The target was a GAF domain-containing protein from Piscinibacter gummiphilus: MPTAQDLRSAVATGLTLAGQAPRVASTCAASSHGDVDDSLAAFNTFSTLLATEGIRAALYSVLRKSDYRFIGIFRFRNGKATSTVHVDRMDLNDLQAATVDEAATYCTLVRDGKAPFVTADATLDPRTALHEARDVVRAYAGIPIVARDGEFIGTLCHYDLEPRSPEQLDLSLLLRVATALGQSGQVPPYPGAGSCTG

The starting nanobody, numbered sequentially along its chain, was: EVQLVESGGGLVQAGGSLRLSCAASGRTYRIVYTGWFRQAPGKERTFVARISWSGGSTYYADSVKGRFTISRDNAKNTVYLQMNSLKPEDTAIYYCAAAPLFKDERYFKYWGQGTQVTVSS

Predicted starting complex, target first:
Amino acid sequence: MPTAQDLRSAVATGLTLAGQAPRVASTCAASSHGDVDDSLAAFNTFSTLLATEGIRAALYSVLRKSDYRFIGIFRFRNGKATSTVHVDRMDLNDLQAATVDEAATYCTLVRDGKAPFVTADATLDPRTALHEARDVVRAYAGIPIVARDGEFIGTLCHYDLEPRSPEQLDLSLLLRVATALGQSGQVPPYPGAGSCTG
Amino acid sequence: EVQLVESGGGLVQAGGSLRLSCAASGRTYRIVYTGWFRQAPGKERTFVARISWSGGSTYYADSVKGRFTISRDNAKNTVYLQMNSLKPEDTAIYYCAAAPLFKDERYFKYWGQGTQVTVSS
């Protein structure tokens, strides 16, 4: 069961999920998505934008480091999942805060598993064989967002309608981003939740 | 911009068949679900059928199951509604609509102009 500490530890060591551990003889390609220096630079850009421009701008900077179409955050309440942050690289003006049955998202696999969930092609992945989104959302990487006190906040969701090679995904960056979001206090609340908070 | 144009409507006798077409143009990569809706005179628009962009997920209103089939040809950016065993109560303006990510009717953003289907008894 990953906790906030487990996720932070995984980010600090560069561990990857689902048996994606770096091979001993892994090539040090010039590609930006697998380079440790590029990943840290991307995270610094994310952190700066989160502080200065807000969560959508920060997440867009992460989205731009991959070929994936979407990045966002889903939160859960009463069997529903709400996209509280939504960035579509092909329609940046779409701010849609959609609320759907939680079963319509892979984000429930992240929440219920309390661990990252990554698939390069849901149509080939037995874990999604019966999932209603399998023929629509083909590539998905979801990371739990966990508060400092260990409470699950929601899921950082990075996904595409096309299959994507696992090598195109900077999982280390996503883990750092999810950790920072959980510590930031800037993840928007579930709509209507905490309406009396100051 | 996404544009949707319906065609194939017309007058048909009860028990007959029609095939509606919905041709999509513009930024068609924004289309994740395509659906058909219909509106009879004086009634609210109601859902008929929906298909995912891959064609792997289809869903039908109970009133049309077994009679209507939704399908797609991605090379032509066109979605079809094959309507068999038509009844007078199928008489309506049929609208093609598209959603950019979620299948719930509230998230269908792009709409065609509609095509009239009239089923005579």
């Amino acid at each position: 069961m990953p906790t906030a500490q487990d996720l932070r530890s995984a980010v600090a060591t560069g561990l990857t999920l689902a048996g994606q551990a770096p091979r001993v003889a892994s090539t040090c390609a010039a590609s930006s998505h697998g380079d440790v220096d590029d990943s840290l630079a991307a995270f610094n850009t994310f952190s700066t934008l989160l502080a200065t421009e807000g969560i959508r701008a920060a997440l867009y900077s992460v989205l731009r480091k991959s070929d994936y179409r979407f990045i966002g955050i889903f939160r859960f309440r009463n069997g529903k999942a709400t996209s509280t942050v939504h960035v579509d690289r092909m329609d940046l003006n779409d701010l849609q805060a959609a609320t759907v049955d939680e079963a319509a998202t892979y984000c429930t696999l992240v929440r219920d598993g309390k661990a990252p969930f990554v698939t390069a092609d849901a149509t080939l992945d037995p874990r999604t064989a019966l999932h209603e989104a399998r023929d629509v959302v083909r590539a998905y990487a979801g990371i739990p967002i966990v508060a400092r006190d260990g409470e699950f906040i929601g899921t950082l969701c990075h996904y595409d309608l096309e299959p994507r090679s696992p090598e195109q995904l900077d999982l280390s960056l996503l883990l750092r981003v999810a950790t920072a979001l959980g510590q930031s206090g800037q993840v928007p609340p579930y709509p209507g939740a905490g309406s009396c908070t100051g | 911009e996404v544009q949707l144009v319906e065609s194939g409507g017309g007058l048909v006798q009860a028990g007959g068949s029609l095939r509606l077409s919905c041709a999509a143009s513009g930024r068609t990569y924004r289309i994740v679900y395509t659906g058909w809706f219909r509106q009879a005179p004086g009634k609210e628009r109601t859902f008929v059928a929906r298909i995912s962009w891959s064609g792997g997920s289809t869903y039908y209103a109970d009133s049309v199951k077994g009679r209507f089939t939704i399908s797609r040809d991605n090379a032509k950016n066109t979605v079809y509604l094959q309507m068999n065993s038509l009844k007078p109560e199928d008489t309506a303006i049929y609208y093609c609509a598209a959603a950019p990510l979620f299948k719930d009717e509230r998230y269908f953003k792009y709409w065609g102009q509609g095509t009239q289907v009239t089923v005579s008894s």

All structures and outcomes below were computed, and none was measured by experiment.

The first candidate put alanine in place of Leu101, a CDR3 residue that packed against target Tyr159. The predicted effect on binding was strongly unfavorable, and the starting design remained the current lead. The variant could not be placed reliably on the target, which suggested that the nonpolar bulk of leucine helped seat the loop.

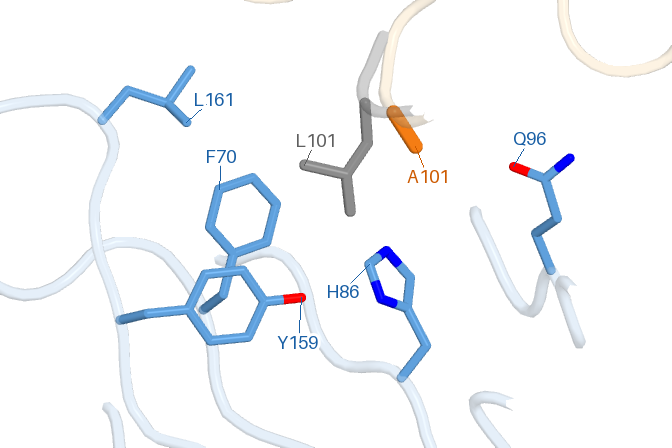
Alanine in place of Leu101, overlaid on the earlier pose, with the old side chain gray, the new one orange, and target residues including Phe70 and Tyr159 blue. Throughout, dashed lines are the polar contacts of just the one model drawn; some don't hold up in repeat predictions, and the text doesn't count them.

The second candidate had lysine in place of Arg30 in CDR1 and arginine in place of Trp53 in CDR2. Arg30 had formed a salt bridge with target Asp91, while Trp53 had lain against target Val136 and Leu161, hydrogen bonding to the Val136 backbone. The modelled grip was tighter than before, and both mutations were kept. Lys30 preserved the bridge, and binder Arg27 gained a bond to the backbone of target Met90. Arg53 still met Leu161 and paired with target Glu162, an attraction that may have outweighed repulsion from nearby target Arg69, although neither mutation was tested alone.

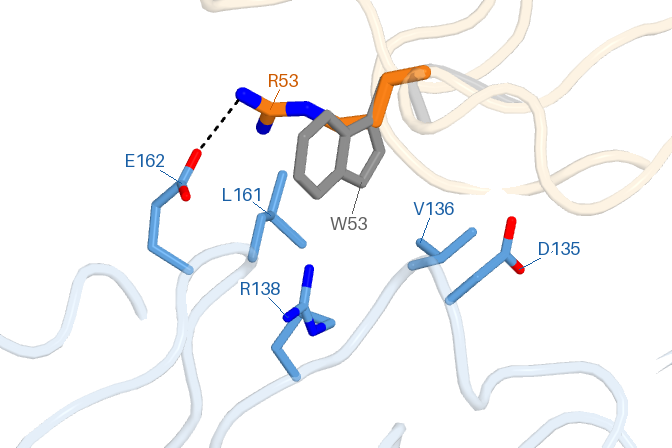
Arginine in place of Trp53, beside target Val136, Leu161 and Glu162.

Next came lysine in place of Ser52 and arginine in place of Gly55, both in CDR2. Ser52 had hydrogen bonded to target Asp135, which Gly55 only grazed. In predicted binding this was a large step backward, and the pair was dropped. No dependable pose emerged. Positive charges might seem suited to an aspartate, but these long side chains may not have fitted.

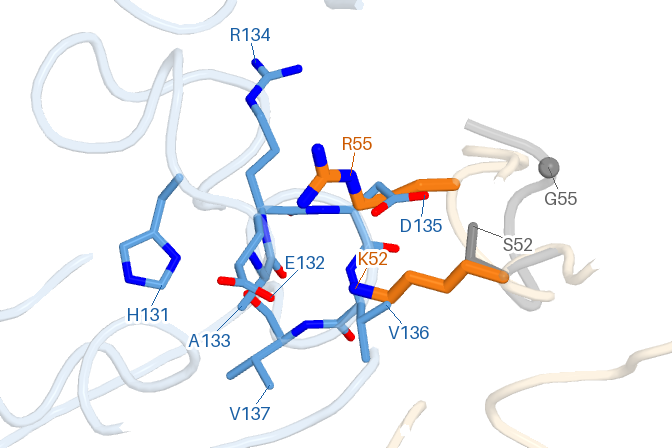
Lysine in place of Ser52 and arginine in place of Gly55, overlaid on the earlier pose near target Asp135.

The fourth candidate carried isoleucine in place of Val32 in CDR1 and glutamine in place of Tyr107 in CDR3. Val32 had touched target Val136; Tyr107 had rested on target Ala98 and bonded to the backbone of target Thr99. The verdict was likely much worse binding, so the current lead stood. Ile32 still reached Val136, but Gln107 found no steady partner and the binder shifted, making the missing tyrosine the likelier cause.

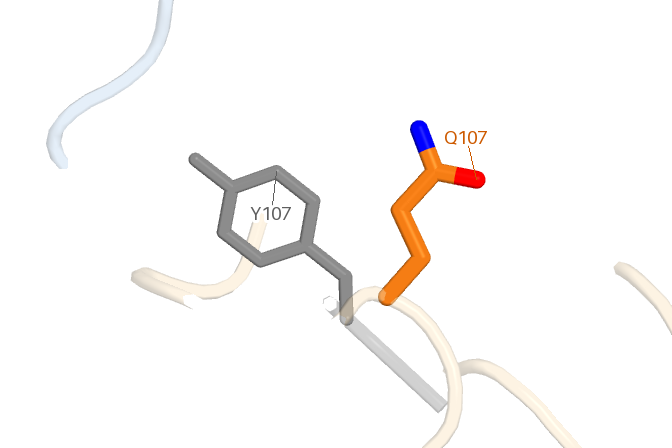
Glutamine in place of Tyr107, with the earlier binder overlaid on the new pose.

The fifth candidate combined alanine in place of Val32, proline in place of Ser52 and tryptophan in place of Phe102. Val32 had contacted target Val136, Ser52 had bonded to target Asp135, and Phe102 in CDR3 had sat among target Phe74, Gln96, Ala98 and Val100. Once these were introduced, the computed interaction strengthened, and all three entered the current lead. Ala32 still met Val136, and Pro52 packed against Asp135, although binder Tyr29 and Gly56 lost backbone hydrogen bonds. Trp102 exchanged Gln96 for target Thr105. Its larger ring plausibly filled this mostly nonpolar patch better, but the credit could not be divided.

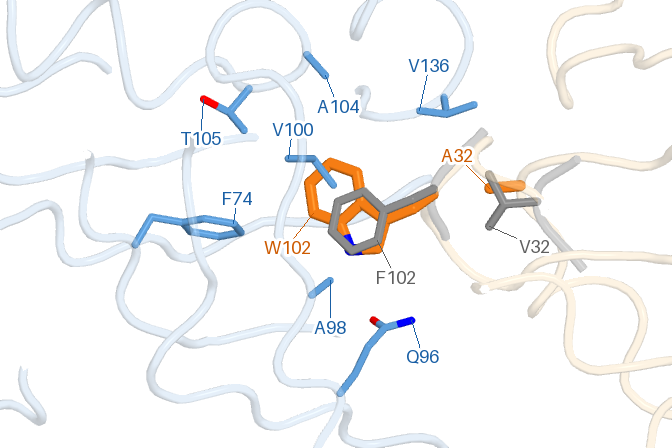
Tryptophan in place of Phe102 and alanine in place of Val32, with target Phe74, Val100, Thr105 and Val136.

The sixth candidate put phenylalanine in place of both Trp102, which had occupied that patch, and Tyr107, which had engaged target Ala98 and Thr99. The predicted hold loosened, and neither mutation was retained. Phe102 fell short of target Thr105, while Phe107 kept Ala98 but, lacking a hydroxyl, lost the bond to Thr99. Either loss could have mattered.

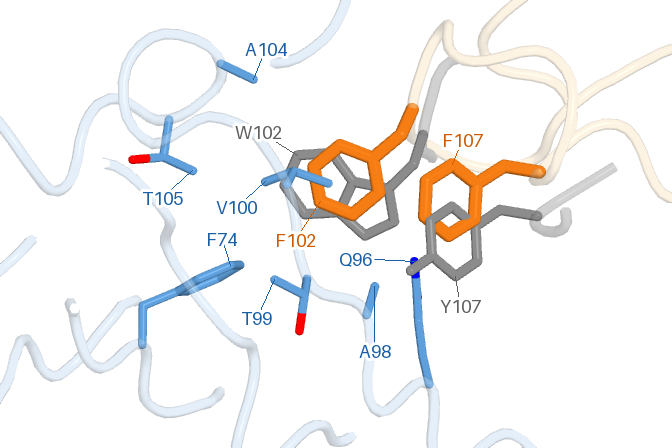
Phenylalanine in place of Trp102 and Tyr107, near target Phe74, Ala98, Thr99 and Thr105.

Leucine in place of Lys103 altered a CDR3 residue that had formed a salt bridge with target Glu132. The computed effect was highly unfavorable, and lysine stayed. Leu103 merely brushed target Val100, the binder moved, and its Tyr107 lost target Ala98 and Thr99. The charge pair therefore seemed to position the wider loop.

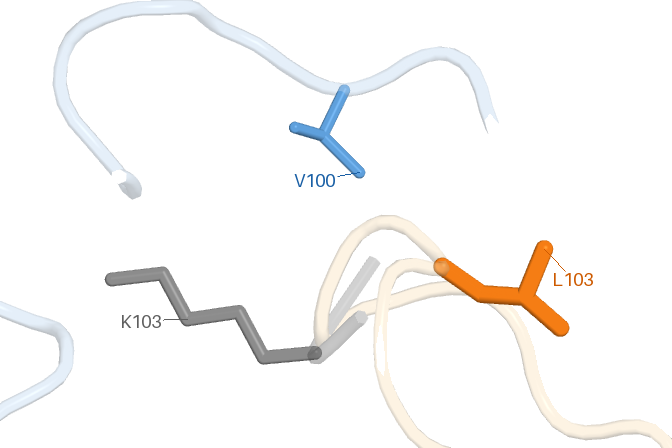
Leucine in place of Lys103 near target Val100, with the earlier binder overlaid on the new pose.

The eighth candidate had glutamine in place of Tyr29, a CDR1 residue that lay against target Met90. Its predicted grip was tighter, and it became the current lead. Gln29 kept that contact and bonded through its backbone to target Arg69, while binder Arg27 also settled against Met90. The loop may have sat more comfortably, but these contacts did not clearly explain the gain.

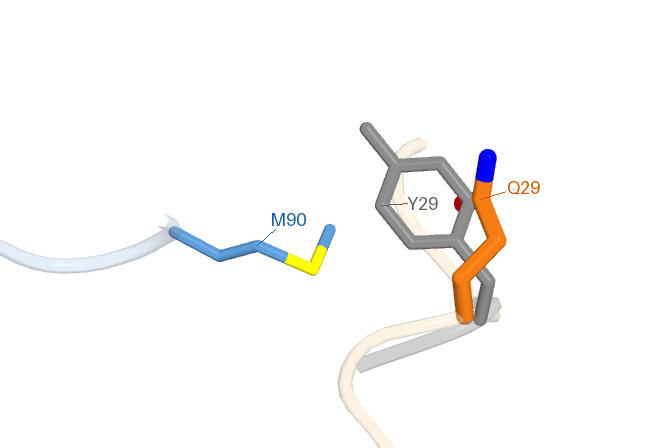
Glutamine in place of Tyr29, beside target Met90.

Methionine in place of Gly56 changed a CDR2 position that scarcely reached target Asp135. For modelled binding this was neither a gain nor a loss, and glycine was retained. Met56 made equally little contact, so its side chain probably contributed little. Binder Ser57 lost its backbone bond to Asp135 at no evident cost.

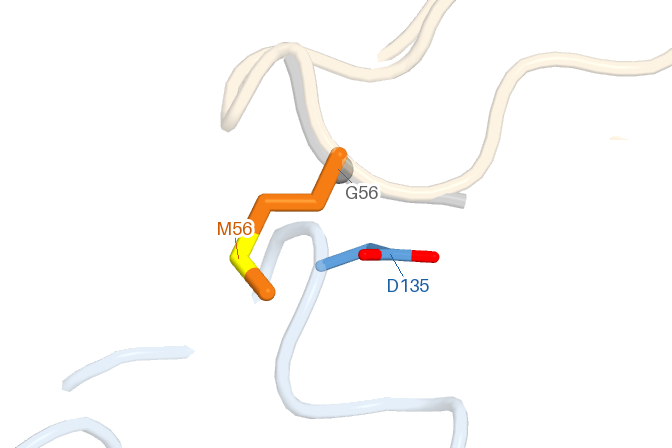
Methionine in place of Gly56, beside target Asp135.

The tenth candidate put aspartate in place of Tyr107, the partner of target Ala98 and Thr99. In short, much worse binding was expected, and the current lead was unchanged. No trustworthy pose was found. A short, charged side chain presumably could neither cover Ala98 nor reach the Thr99 backbone.

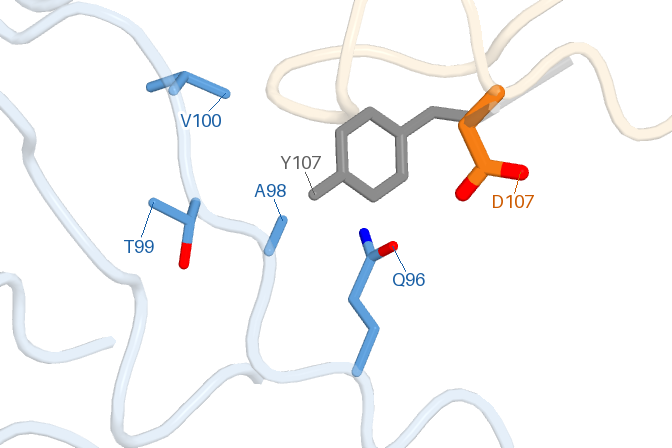
Aspartate in place of Tyr107, overlaid on the earlier pose near target Ala98 and Thr99.

Isoleucine was then tried in place of Ser54, which had nestled against target Asp135 from CDR2 and hydrogen bonded to both its backbone and side chain. The predicted interaction weakened, and serine stayed. Ile54 only skimmed the surface, and binder Ala32 and Pro52 lost their packing. A branched hydrocarbon could not replace the hydroxyl's bonds and probably pushed the loop away.

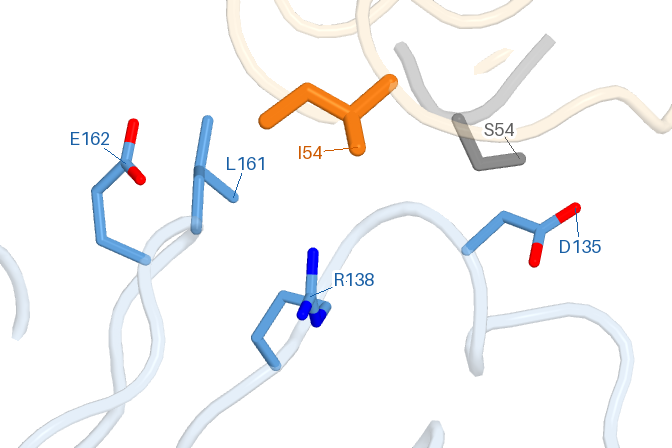
Isoleucine in place of Ser54, among target Asp135, Arg138, Leu161 and Glu162.

The twelfth candidate had asparagine in place of Arg27 in CDR1 and alanine in place of Gly56. Arg27 had packed against target Met90 and bonded to its backbone; Gly56 had grazed target Asp135. The computed hold was essentially unchanged, and the current lead stood. Asn27 made no lasting contact and Ala56 remained marginal, suggesting that the arginine's contacts were dispensable.

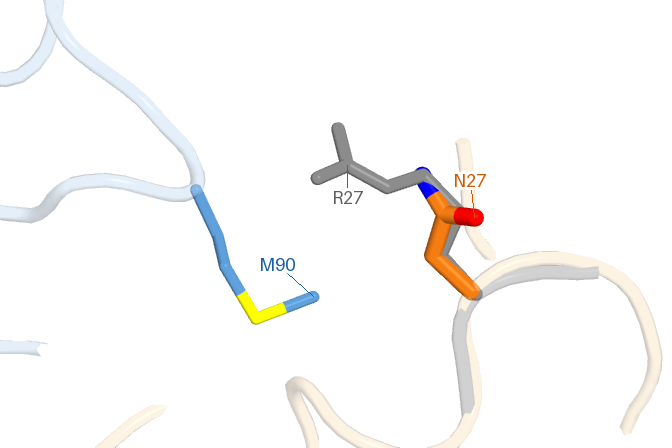
Asparagine in place of Arg27, near target Met90.

Another candidate restored three starting residues: tyrosine in place of Gln29, arginine in place of Lys30 and phenylalanine in place of Trp102. In the current lead, Gln29 and Lys30 each touched target Met90 and bonded through the backbone to target Arg69, while Trp102 covered the patch around target Phe74. The predicted effect was strongly unfavorable, and all three were discarded. Arg30 added contacts, but Tyr29 lost the Arg69 bond and Phe102 lost target Thr105. This fitted a preference for glutamine and tryptophan without isolating either.

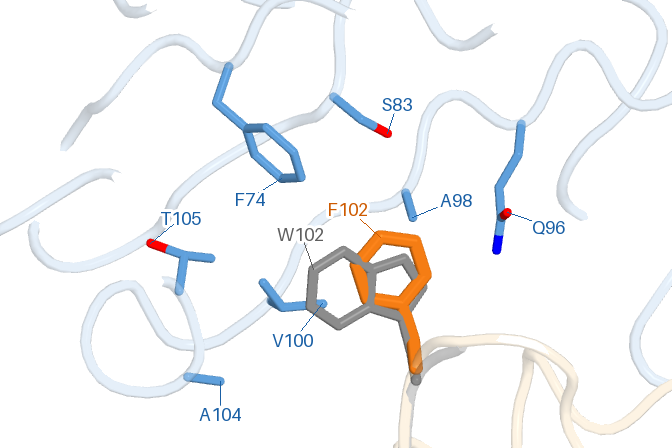
Phenylalanine in place of Trp102, among target Phe74, Gln96, Ala98, Val100 and Thr105.

Serine in place of Lys30 again changed a neighbor of target Arg69 and Met90. The modelled grip was no tighter or looser, and lysine remained. Ser30 kept the backbone bond to Arg69 but left Met90, and binder Gln29 lost its own Arg69 bond. Neither length nor charge appeared necessary at position 30.

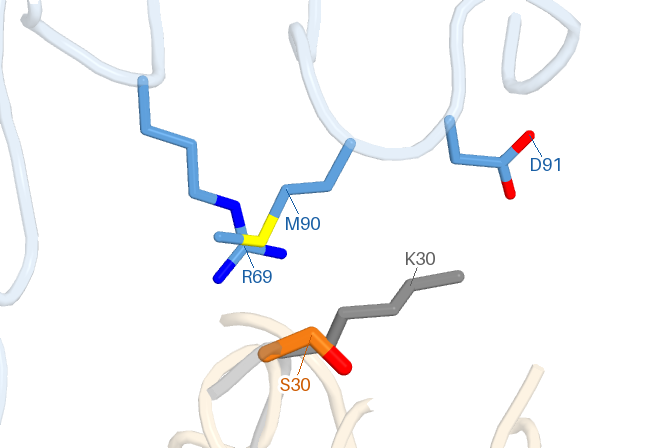
Serine in place of Lys30, near target Arg69, Met90 and Asp91.

The fifteenth candidate had threonine in place of Gly56, tyrosine in place of Ser57 and glycine in place of Tyr107. In CDR2, Gly56 had brushed target Asp135 and Ser57 had hydrogen bonded to it; Tyr107 had held target Ala98 and Thr99. Predicted binding took a long step backward, and the mutations were dropped. Thr56 bonded to Asp135 and Tyr57 leaned against it, but Gly107 had no stable contact. Losing Tyr107 was again a plausible cause, though the lost Ser57 bonds may have contributed.

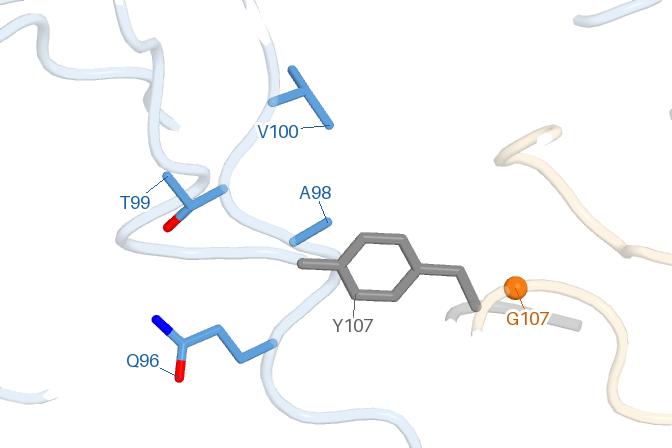
Glycine in place of Tyr107, near target Ala98, Thr99 and Val100.

The best design overall was the eighth candidate, carrying Gln29, Lys30, Ala32, Pro52, Arg53 and Trp102. It was predicted to bind far better than the starting nanobody, with a confidently modelled interface. Its sequence was: EVQLVESGGGLVQAGGSLRLSCAASGRTQKIAYTGWFRQAPGKERTFVARIPRSGGSTYYADSVKGRFTISRDNAKNTVYLQMNSLKPEDTAIYYCAAAPLWKDERYFKYWGQGTQVTVSS

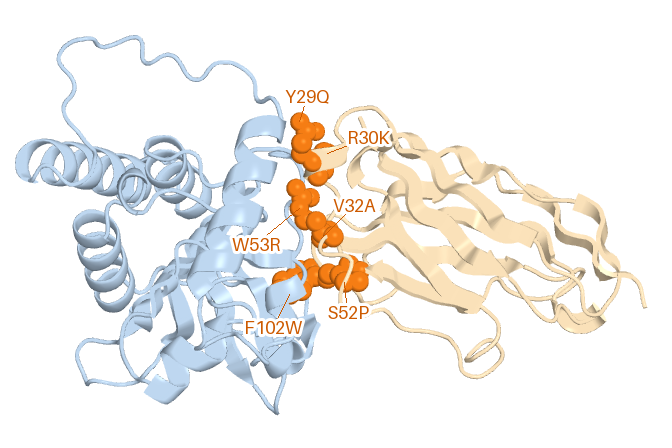
The final complex, with the target pale blue, the binder pale orange and the side chains that differ from the start as orange spheres.

The predictions favored a binder anchored through CDR3, with nonpolar Leu101 against target Phe70 and Tyr159, positive Lys103 opposite target Glu132, and Tyr107 offering a ring to target Ala98 and a hydrogen bond to the backbone of target Thr99. In CDR2 they favored small, polar Ser54 at target Asp135. A large aromatic Trp102 near target Phe74, Arg53 opposite target Glu162, and compact Ala32 and Pro52 were supported only in combination with other mutations. Glutamine was preferred to tyrosine at binder position 29, whereas positions 27, 30 and 56 tolerated change. The mutations to avoid were those that trimmed Leu101, removed the charge of Lys103, replaced Tyr107, put nonpolar bulk at position 54, or introduced long basic side chains at positions 52 and 55 together.